# A nanobody against a Synechococcus DUF6439 protein

The target is a DUF6439 family protein from an unclassified Synechococcus, or possibly one domain of it.

Target sequence: MSTLQQWPEASRASAESLHRLLTIDNRNWHAQKSQPQRRGAEQLAAALVQLLDPSNPPNAPLSTQQRQDAIALLESALGWLRGELKDPGCPSHGH

The binder is a nanobody, with three binding loops (CDR1, CDR2 and CDR3) on a supporting framework.

Starting binder sequence: EVQLVESGGGLVQAGGSLRLSCVASGIDIQFNVMAWYRQPPGNERDWVATITPQRTNYADSVKGRFTVSRDNAKNTLYLQMNSLEPEDTATYYCWDVTGTIWGQGTLVTVSS

Predicted structure:
Amino acid sequence: MSTLQQWPEASRASAESLHRLLTIDNRNWHAQKSQPQRRGAEQLAAALVQLLDPSNPPNAPLSTQQRQDAIALLESALGWLRGELKDPGCPSHGH
Amino acid sequence: EVQLVESGGGLVQAGGSLRLSCVASGIDIQFNVMAWYRQPPGNERDWVATITPQRTNYADSVKGRFTVSRDNAKNTLYLQMNSLEPEDTATYYCWDVTGTIWGQGTLVTVSS
């Protein structure tokens, strides 16, 4: 019997859908700048997407690259949730 | 539509320096986790560096030689590469970790 496991069916797809719904992009950027909880939630959803990658069975170690990305996202999310990160407003340059 | 466009790659002699740029559109990169990866010819992508709103981290192989930074006014991520070695030869990719978007890559060739 193989010892390799899979994530629950559709778990990655669910995380990807949630991440897409929470994404802060150009269309909603200015309206979303004052919502640090949403920025934190976006980072958490992105971390779930990284962790639930089908190439990462739940019973095997993450690759170094995937672990680095997931940890960075979690640290950023914590900064948003603790109020340590601030959204200082729109850039003043005409981009 | 979110896009990342890398530039600044090219041919450089060992010991030389290059600065890569990644211009982002459709997002504000200052609030995201951003990273540089590289893919040596015939090999898989390797992590190079990560920048978050709080800090930067580097792979051991580039620590002290490479510096990641961003210019928020230009919505641009940079990778300053110094003391280049032939083993740094790769296609370098900008990666928006938060938004799960890759750039197209820029080729760096380091000759001895």
């Amino acid at each position: 019997m193989s010892t390799l496991q899979q994530w629950p069916e559709a778990s990655r797809a669910s995380a990807e859908s949630l991440h897409r719904l929470l994404t802060i992009d150009n269309r909603n950027w200015h309206a979303q700048k004052s919502q640090p909880q949403r920025r934190g939630a976006e980072q958490l959803a992105a971390a779930l997407v990284q962790l639930l990658d089908p190439s990462n069975p739940p019973n095997a170690p993450l690759s170094t690259q995937q672990r680095q990305d997931a940890i960075a996202l979690l640290e950023s999310a914590l900064g948003w949730l603790r109020g340590e990160l601030k959204d200082p407003g729109c850039p003043s340059h005409g981009h | 539509e979110v896009q990342l466009v890398e530039s600044g790659g090219g041919l450089v002699q060992a010991g030389g320096s290059l600065r890569l740029s990644c211009v982002a559109s459709g997002i504000d990169i200052q609030f995201n986790v951003m990273a540089w990866y590289r893919q040596p010819p015939g090999n898989e992508r390797d992590w190079v560096a990560t920048i978050t709103p709080q800090r930067t981290n580097y792979a051991d192989s580039v620590k002290g030689r490479f510096t990641v930074s961003r210019d928020n006014a230009k919505n641009t991520l940079y990778l300053q590469m110094n003391s280049l070695e032939p083993e740094d030869t790769a296609t370098y990719y900008c990666w928006d970790v938060t938004g799960t978007i890759w750039g197209q890559g820029t080729l760096v060739t380091v000759s001895s």

The site is largely helical, mixing nonpolar target residues such as L73 and W80 with acidic ones such as E42, D69 and E75, and includes a loop running from L85 to P88. Both chains are numbered sequentially, without an antibody numbering scheme.

All structures and binding effects here are model predictions, not experimental findings. Each mutant is built on and compared with the reference, the best design up to that point.

## CDR1 and the neighboring loops

The G26N mutant is predicted to bind the target better than the starting design. Binder position 26, in CDR1, forms a backbone-to-backbone hydrogen bond with the target's own N26, whether it holds glycine or asparagine. Elsewhere, framework W47 loses contact with target Q65. These contacts do not explain the gain. G26N is carried forward in the new reference.

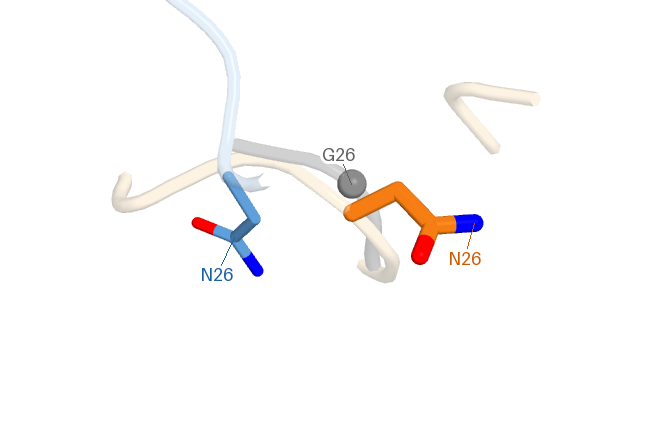
G26N beside target N26, with the old side chain in gray, the new one in orange and target residues in blue. Throughout, dashed lines are the polar contacts of just the one model drawn; the text counts only contacts that most of the models share.

Once N32F and G99Y are introduced, the nanobody becomes a far weaker binder in the model. In CDR1, F32 only grazes target R39, E42 and Q43, where asparagine grazed Q43. In CDR3, Y99 rests against target H19 and T23, and V97 gains a backbone hydrogen bond to target Q50, but T98 stops packing against target E42 and Q43. The added aromatic bulk may displace CDR3, though neither edit can be singled out. Both are discarded.

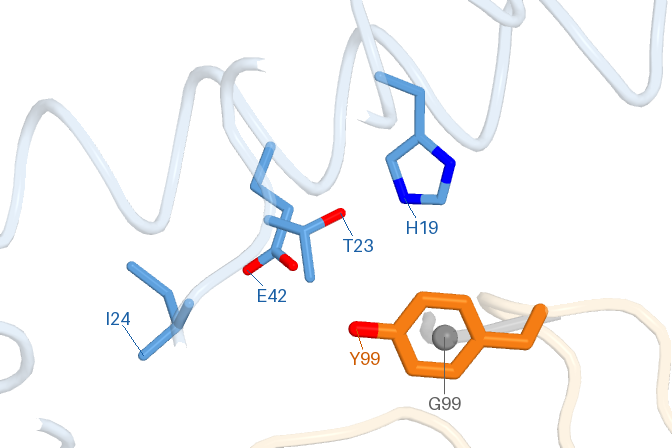
G99Y with target H19, T23, I24 and E42.

The edit T50S leaves the predicted hold on the target neither tighter nor looser. This CDR2 threonine only brushes target A72, and serine, a methyl group smaller, makes no steady contact. The methyl evidently contributes little, and the reference keeps T50.

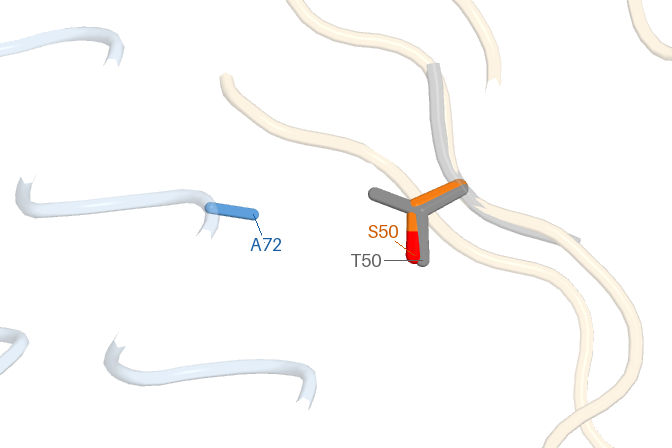
T50S near target A72.

With V33I and T100G in place, the binder is predicted to fall far short of the reference. In CDR1, I33 keeps valine's contacts with target A72 and L73 and adds S76, while framework W47 regains target Q65. In CDR3, glycine loses threonine's faint contacts with target H19 and Q50. Crowding at 33 or a more flexible CDR3 could be responsible, but the contacts do not settle it. Neither edit is kept.

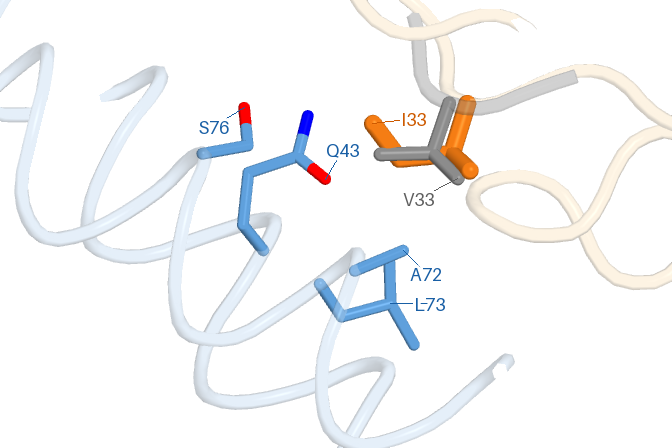
V33I with target Q43, A72, L73 and S76.

## CDR2 and the target's E75 and L85

The R55K mutant's computed affinity is about the same as that of the reference. Arginine and lysine at this CDR2 position both form a salt bridge with target E75, so either positive group seems to serve. R55 stays.

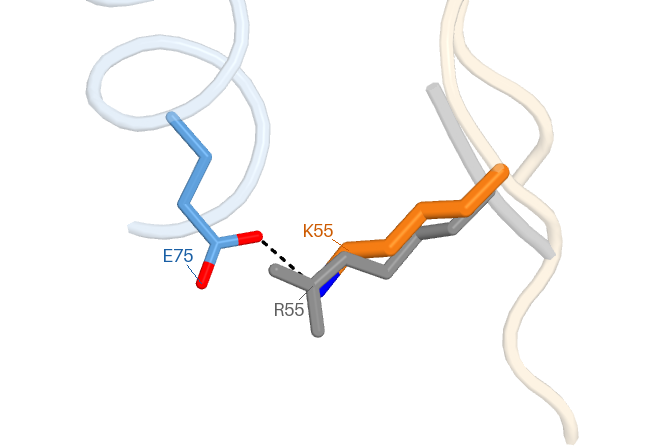
R55K beside target E75.

It seems from the prediction that the mutant with I27M and P53G binds less strongly than the reference. In CDR1, methionine loses isoleucine's contact with target D25. In CDR2, proline lay against target L85, which glycine hardly reaches. Binder T52 gains target S76, but Q54 loses both L85 and its hydrogen bond to the backbone of target E75. Proline's rigid ring may hold its neighbor in position, although the paired edit leaves this uncertain. The pair is dropped.

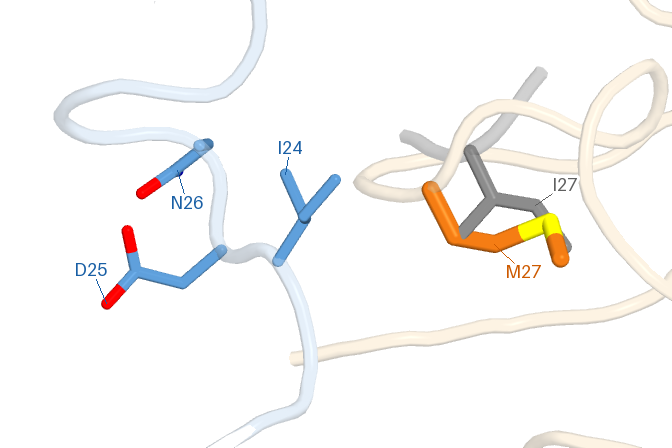
I27M with target I24, D25 and N26.

## CDR3 against the target helices

The mutant carrying V97L and T98K is predicted to bind far worse. In the reference, V97 lies against target D69 and L73, while T98 sits against target E42 and Q43 and hydrogen-bonds through its backbone to target H19. The mutant cannot be placed reliably on the target, so its contacts are unknown. Longer side chains may not fit where these compact, beta-branched residues sit. Both edits are rejected.

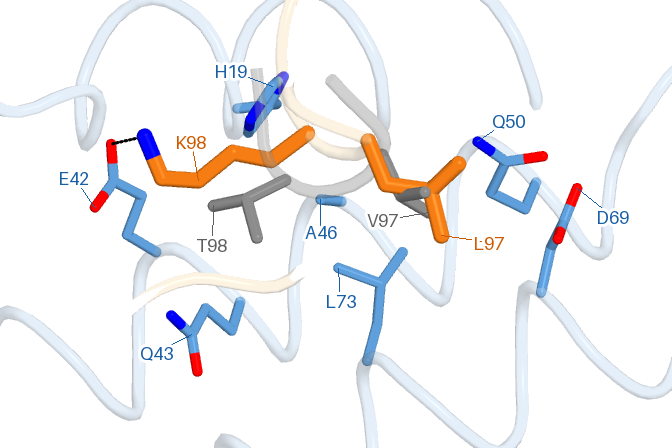
V97L and T98K with target H19, E42, Q43, A46, Q50, D69 and L73.

Once V97D is introduced alone, the nanobody is expected to be a far weaker binder. Again there is no trustworthy bound structure. Aspartate would put a negative charge beside target D69 and remove a nonpolar partner for target L73, so repulsion and the cost of burying a charge are plausible causes. V97 is retained.

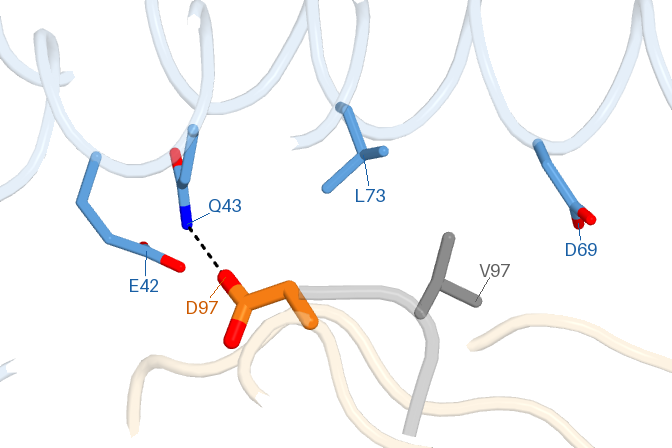
V97D with target E42, Q43, D69 and L73.

## Around the target's W80 and L85 to P88 loop

The CDR1 edits I27F and F31W together make the modelled hold neither tighter nor looser. F27 touches target D25, as isoleucine does. W31 preserves phenylalanine's contacts with target R39, W80, D87 and P88 and its backbone hydrogen bond to target Q43, and also reaches K86. Binder W102 gains target Q65. Larger rings appear to fit without net benefit, and the reference is unchanged.

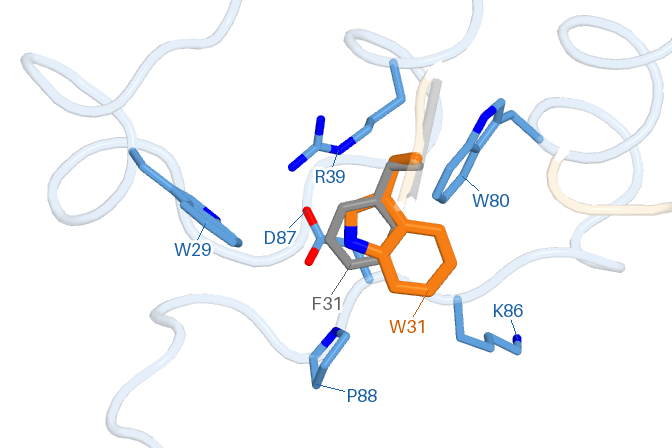
F31W with target W29, R39, W80, K86, D87 and P88.

With Q54R in place, the binder is predicted to underperform the reference. Arginine keeps the contact with target L85 but exchanges glutamine's hydrogen bond to the target E75 backbone for a salt bridge with target E84. That exchange alone need not explain the decline. An exposed salt bridge often earns little, and a second arginine next to binder R55 may be awkward to accommodate. Q54 stays.

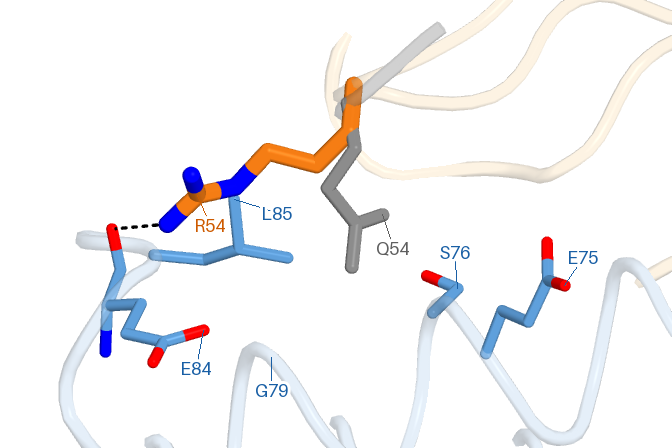
Q54R with target E75, S76, G79, E84 and L85.

For the mutant with F31L and G99N, predicted affinity is lower than that of the reference. Leucine still meets target R39, W80 and P88, but loses D87 and the backbone hydrogen bond to target Q43. N99, like glycine, only skims target H19, while binder T98 loses its packing against target E42 and Q43. Leucine may fill the site less well than a flat ring, though the CDR3 edit could also contribute. Neither is adopted.

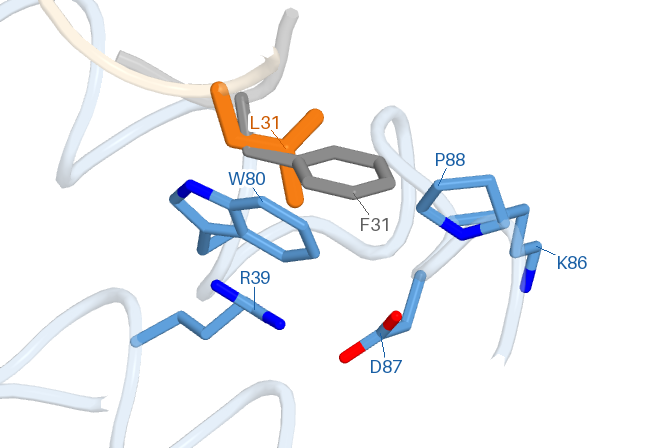
F31L with target R39, W80, K86, D87 and P88.

The model suggests that the mutant with I27G and P53F binds less strongly than the reference. G27 gives up the contact with target D25. F53 still meets target L85, but binder Q54 loses its hydrogen bond to target E75, and binder F31 loses target D87. That hydrogen bond also disappeared in the mutant containing P53G, which hints that proline shapes CDR2. Both edits are set aside.

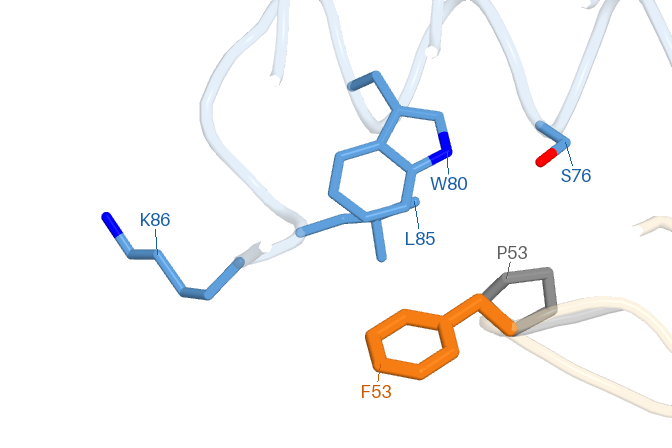
P53F with target S76, W80, L85 and K86.

The mutant combining F31W and P53F is predicted to bind far worse. Both new residues keep the contacts of those they replace, so contacts alone do not account for the drop. Since F31W was tolerated alongside I27F, suspicion falls on P53F, or on two enlarged rings competing for room near the same target loop. The reference stands.

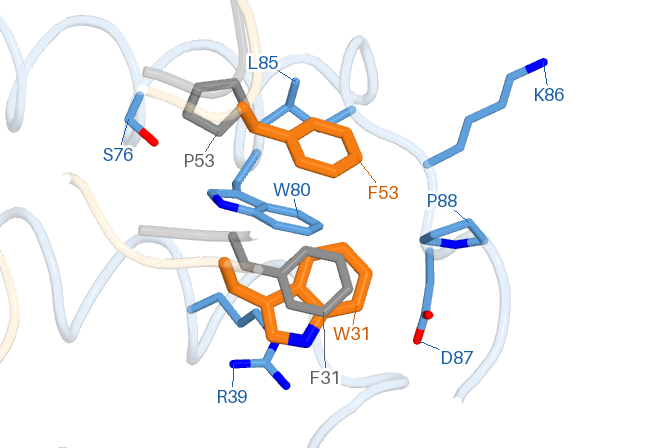
F31W and P53F with target R39, S76, W80 and L85 to P88.

## The surface around the target's H19 and E42, and its flanks

Once G99K and T100L are introduced, the nanobody becomes a tighter binder in the model. The original CDR3 residues made only glancing contacts. K99 now lies along target T23 and E42, forms a salt bridge with E42 and hydrogen-bonds to the backbone of target I24. L100 settles against target H19, A46 and V49. A positive charge meets an acid and a hydrophobic side chain meets a largely nonpolar patch, so either edit or both may help. Both enter the new reference.

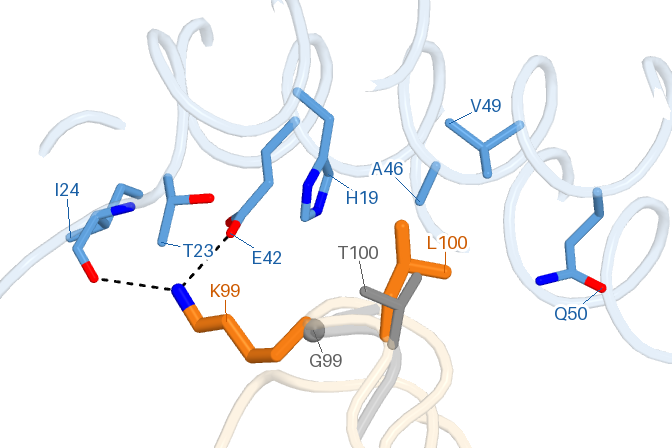
G99K and T100L with target H19, T23, I24, E42, A46, V49 and Q50.

The CDR2 edit Q54L leaves the computed hold about as tight as before. Leucine keeps the contact with target L85 but cannot make the hydrogen bond to target E75. Binder T52 gains target A72, while T98 loses its hydrogen bond to target Q43 and L100 loses target A46. The bond to E75 thus looks dispensable, and its loss is unlikely to be the whole reason for the earlier declines. Q54 is kept.

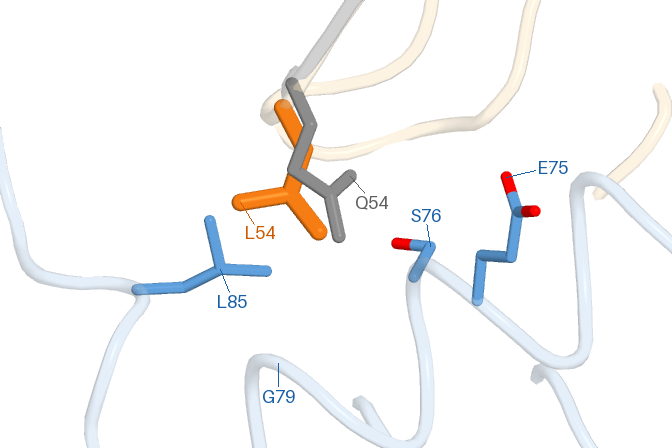
Q54L with target E75, S76, G79 and L85.

With V97I and K99E in place, the binder is predicted to lag far behind the reference. I97 retains valine's contacts with target D69 and L73. E99 loses lysine's packing, salt bridge and hydrogen bond, and sets a negative charge near target E42. Binder T98 also loses its hydrogen bond to target Q43. Charge reversal is the likelier cause, though the extra bulk at 97 is not tested separately. Neither edit is retained.

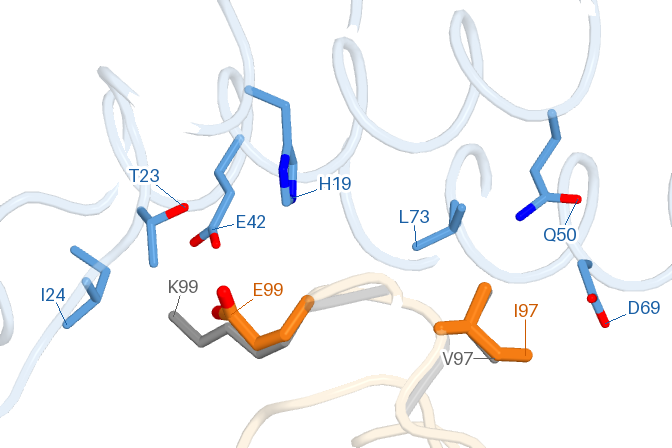
V97I and K99E with target H19, T23, I24, E42, Q50, D69 and L73.

For the mutant with I27M and T98V, predicted affinity is higher than that of the reference. M27 lies against target W29, whereas I27 has no steady contact in this reference. Binder D28 gains a hydrogen bond to W29 and a salt bridge with target K33, although it also nears the like charge of target D87. V98 swaps threonine's hydroxyl for a methyl, keeping the backbone hydrogen bond to target H19 and the packing against E42 and Q43 while adding L73. Binder F31 loses target R39, and V33 loses target A72 and L73. Better nonpolar packing at either edited position may explain the gain, and both edits are carried forward.

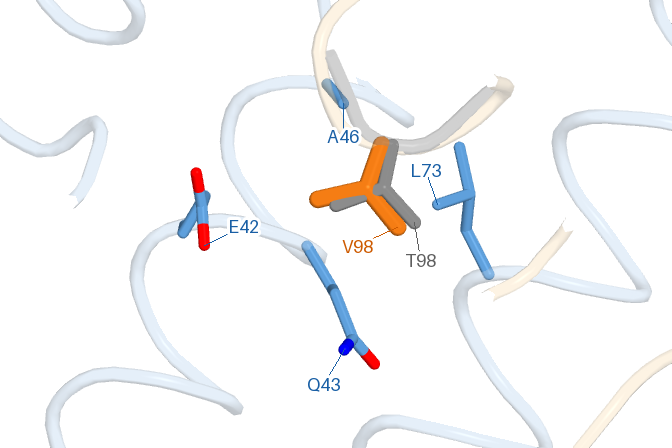
T98V with target E42, Q43, A46 and L73.

## The assembled interface

The best design overall carries G26N, I27M, T98V, G99K and T100L. It is predicted to bind far better than the starting nanobody, and its interface is modelled with confidence.

Final binder sequence: EVQLVESGGGLVQAGGSLRLSCVASNMDIQFNVMAWYRQPPGNERDWVATITPQRTNYADSVKGRFTVSRDNAKNTLYLQMNSLEPEDTATYYCWDVVKLIWGQGTLVTVSS

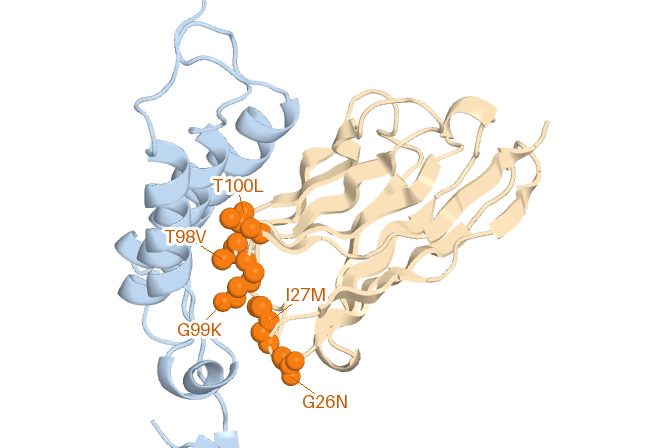
The final complex, with the target in pale blue, the binder in pale orange and side chains that differ from the start as orange spheres.

The predictions favor a CDR3 with compact valines at 97 and 98 against target L73, a lysine at 99 facing target E42, and a leucine at 100 over target H19, A46 and V49. In CDR1 they favor an aromatic ring at 31 against target W80 and P88, asparagine at 26, and methionine at 27 beside target W29, at least in company with V98. CDR2 fares best with proline at 53 against target L85. Either arginine or lysine serves at 55 opposite target E75, and glutamine or leucine at 54. Binder Y37 and W95 hydrogen-bond to target D69, although neither is varied.

The predictions disfavor aspartate at 97 and arginine at 54. Less certainly, because these edits come in pairs, they also argue against glutamate at 99, longer side chains at 97 and 98, added bulk at 32 and 33, glycine at 100, and replacing P53.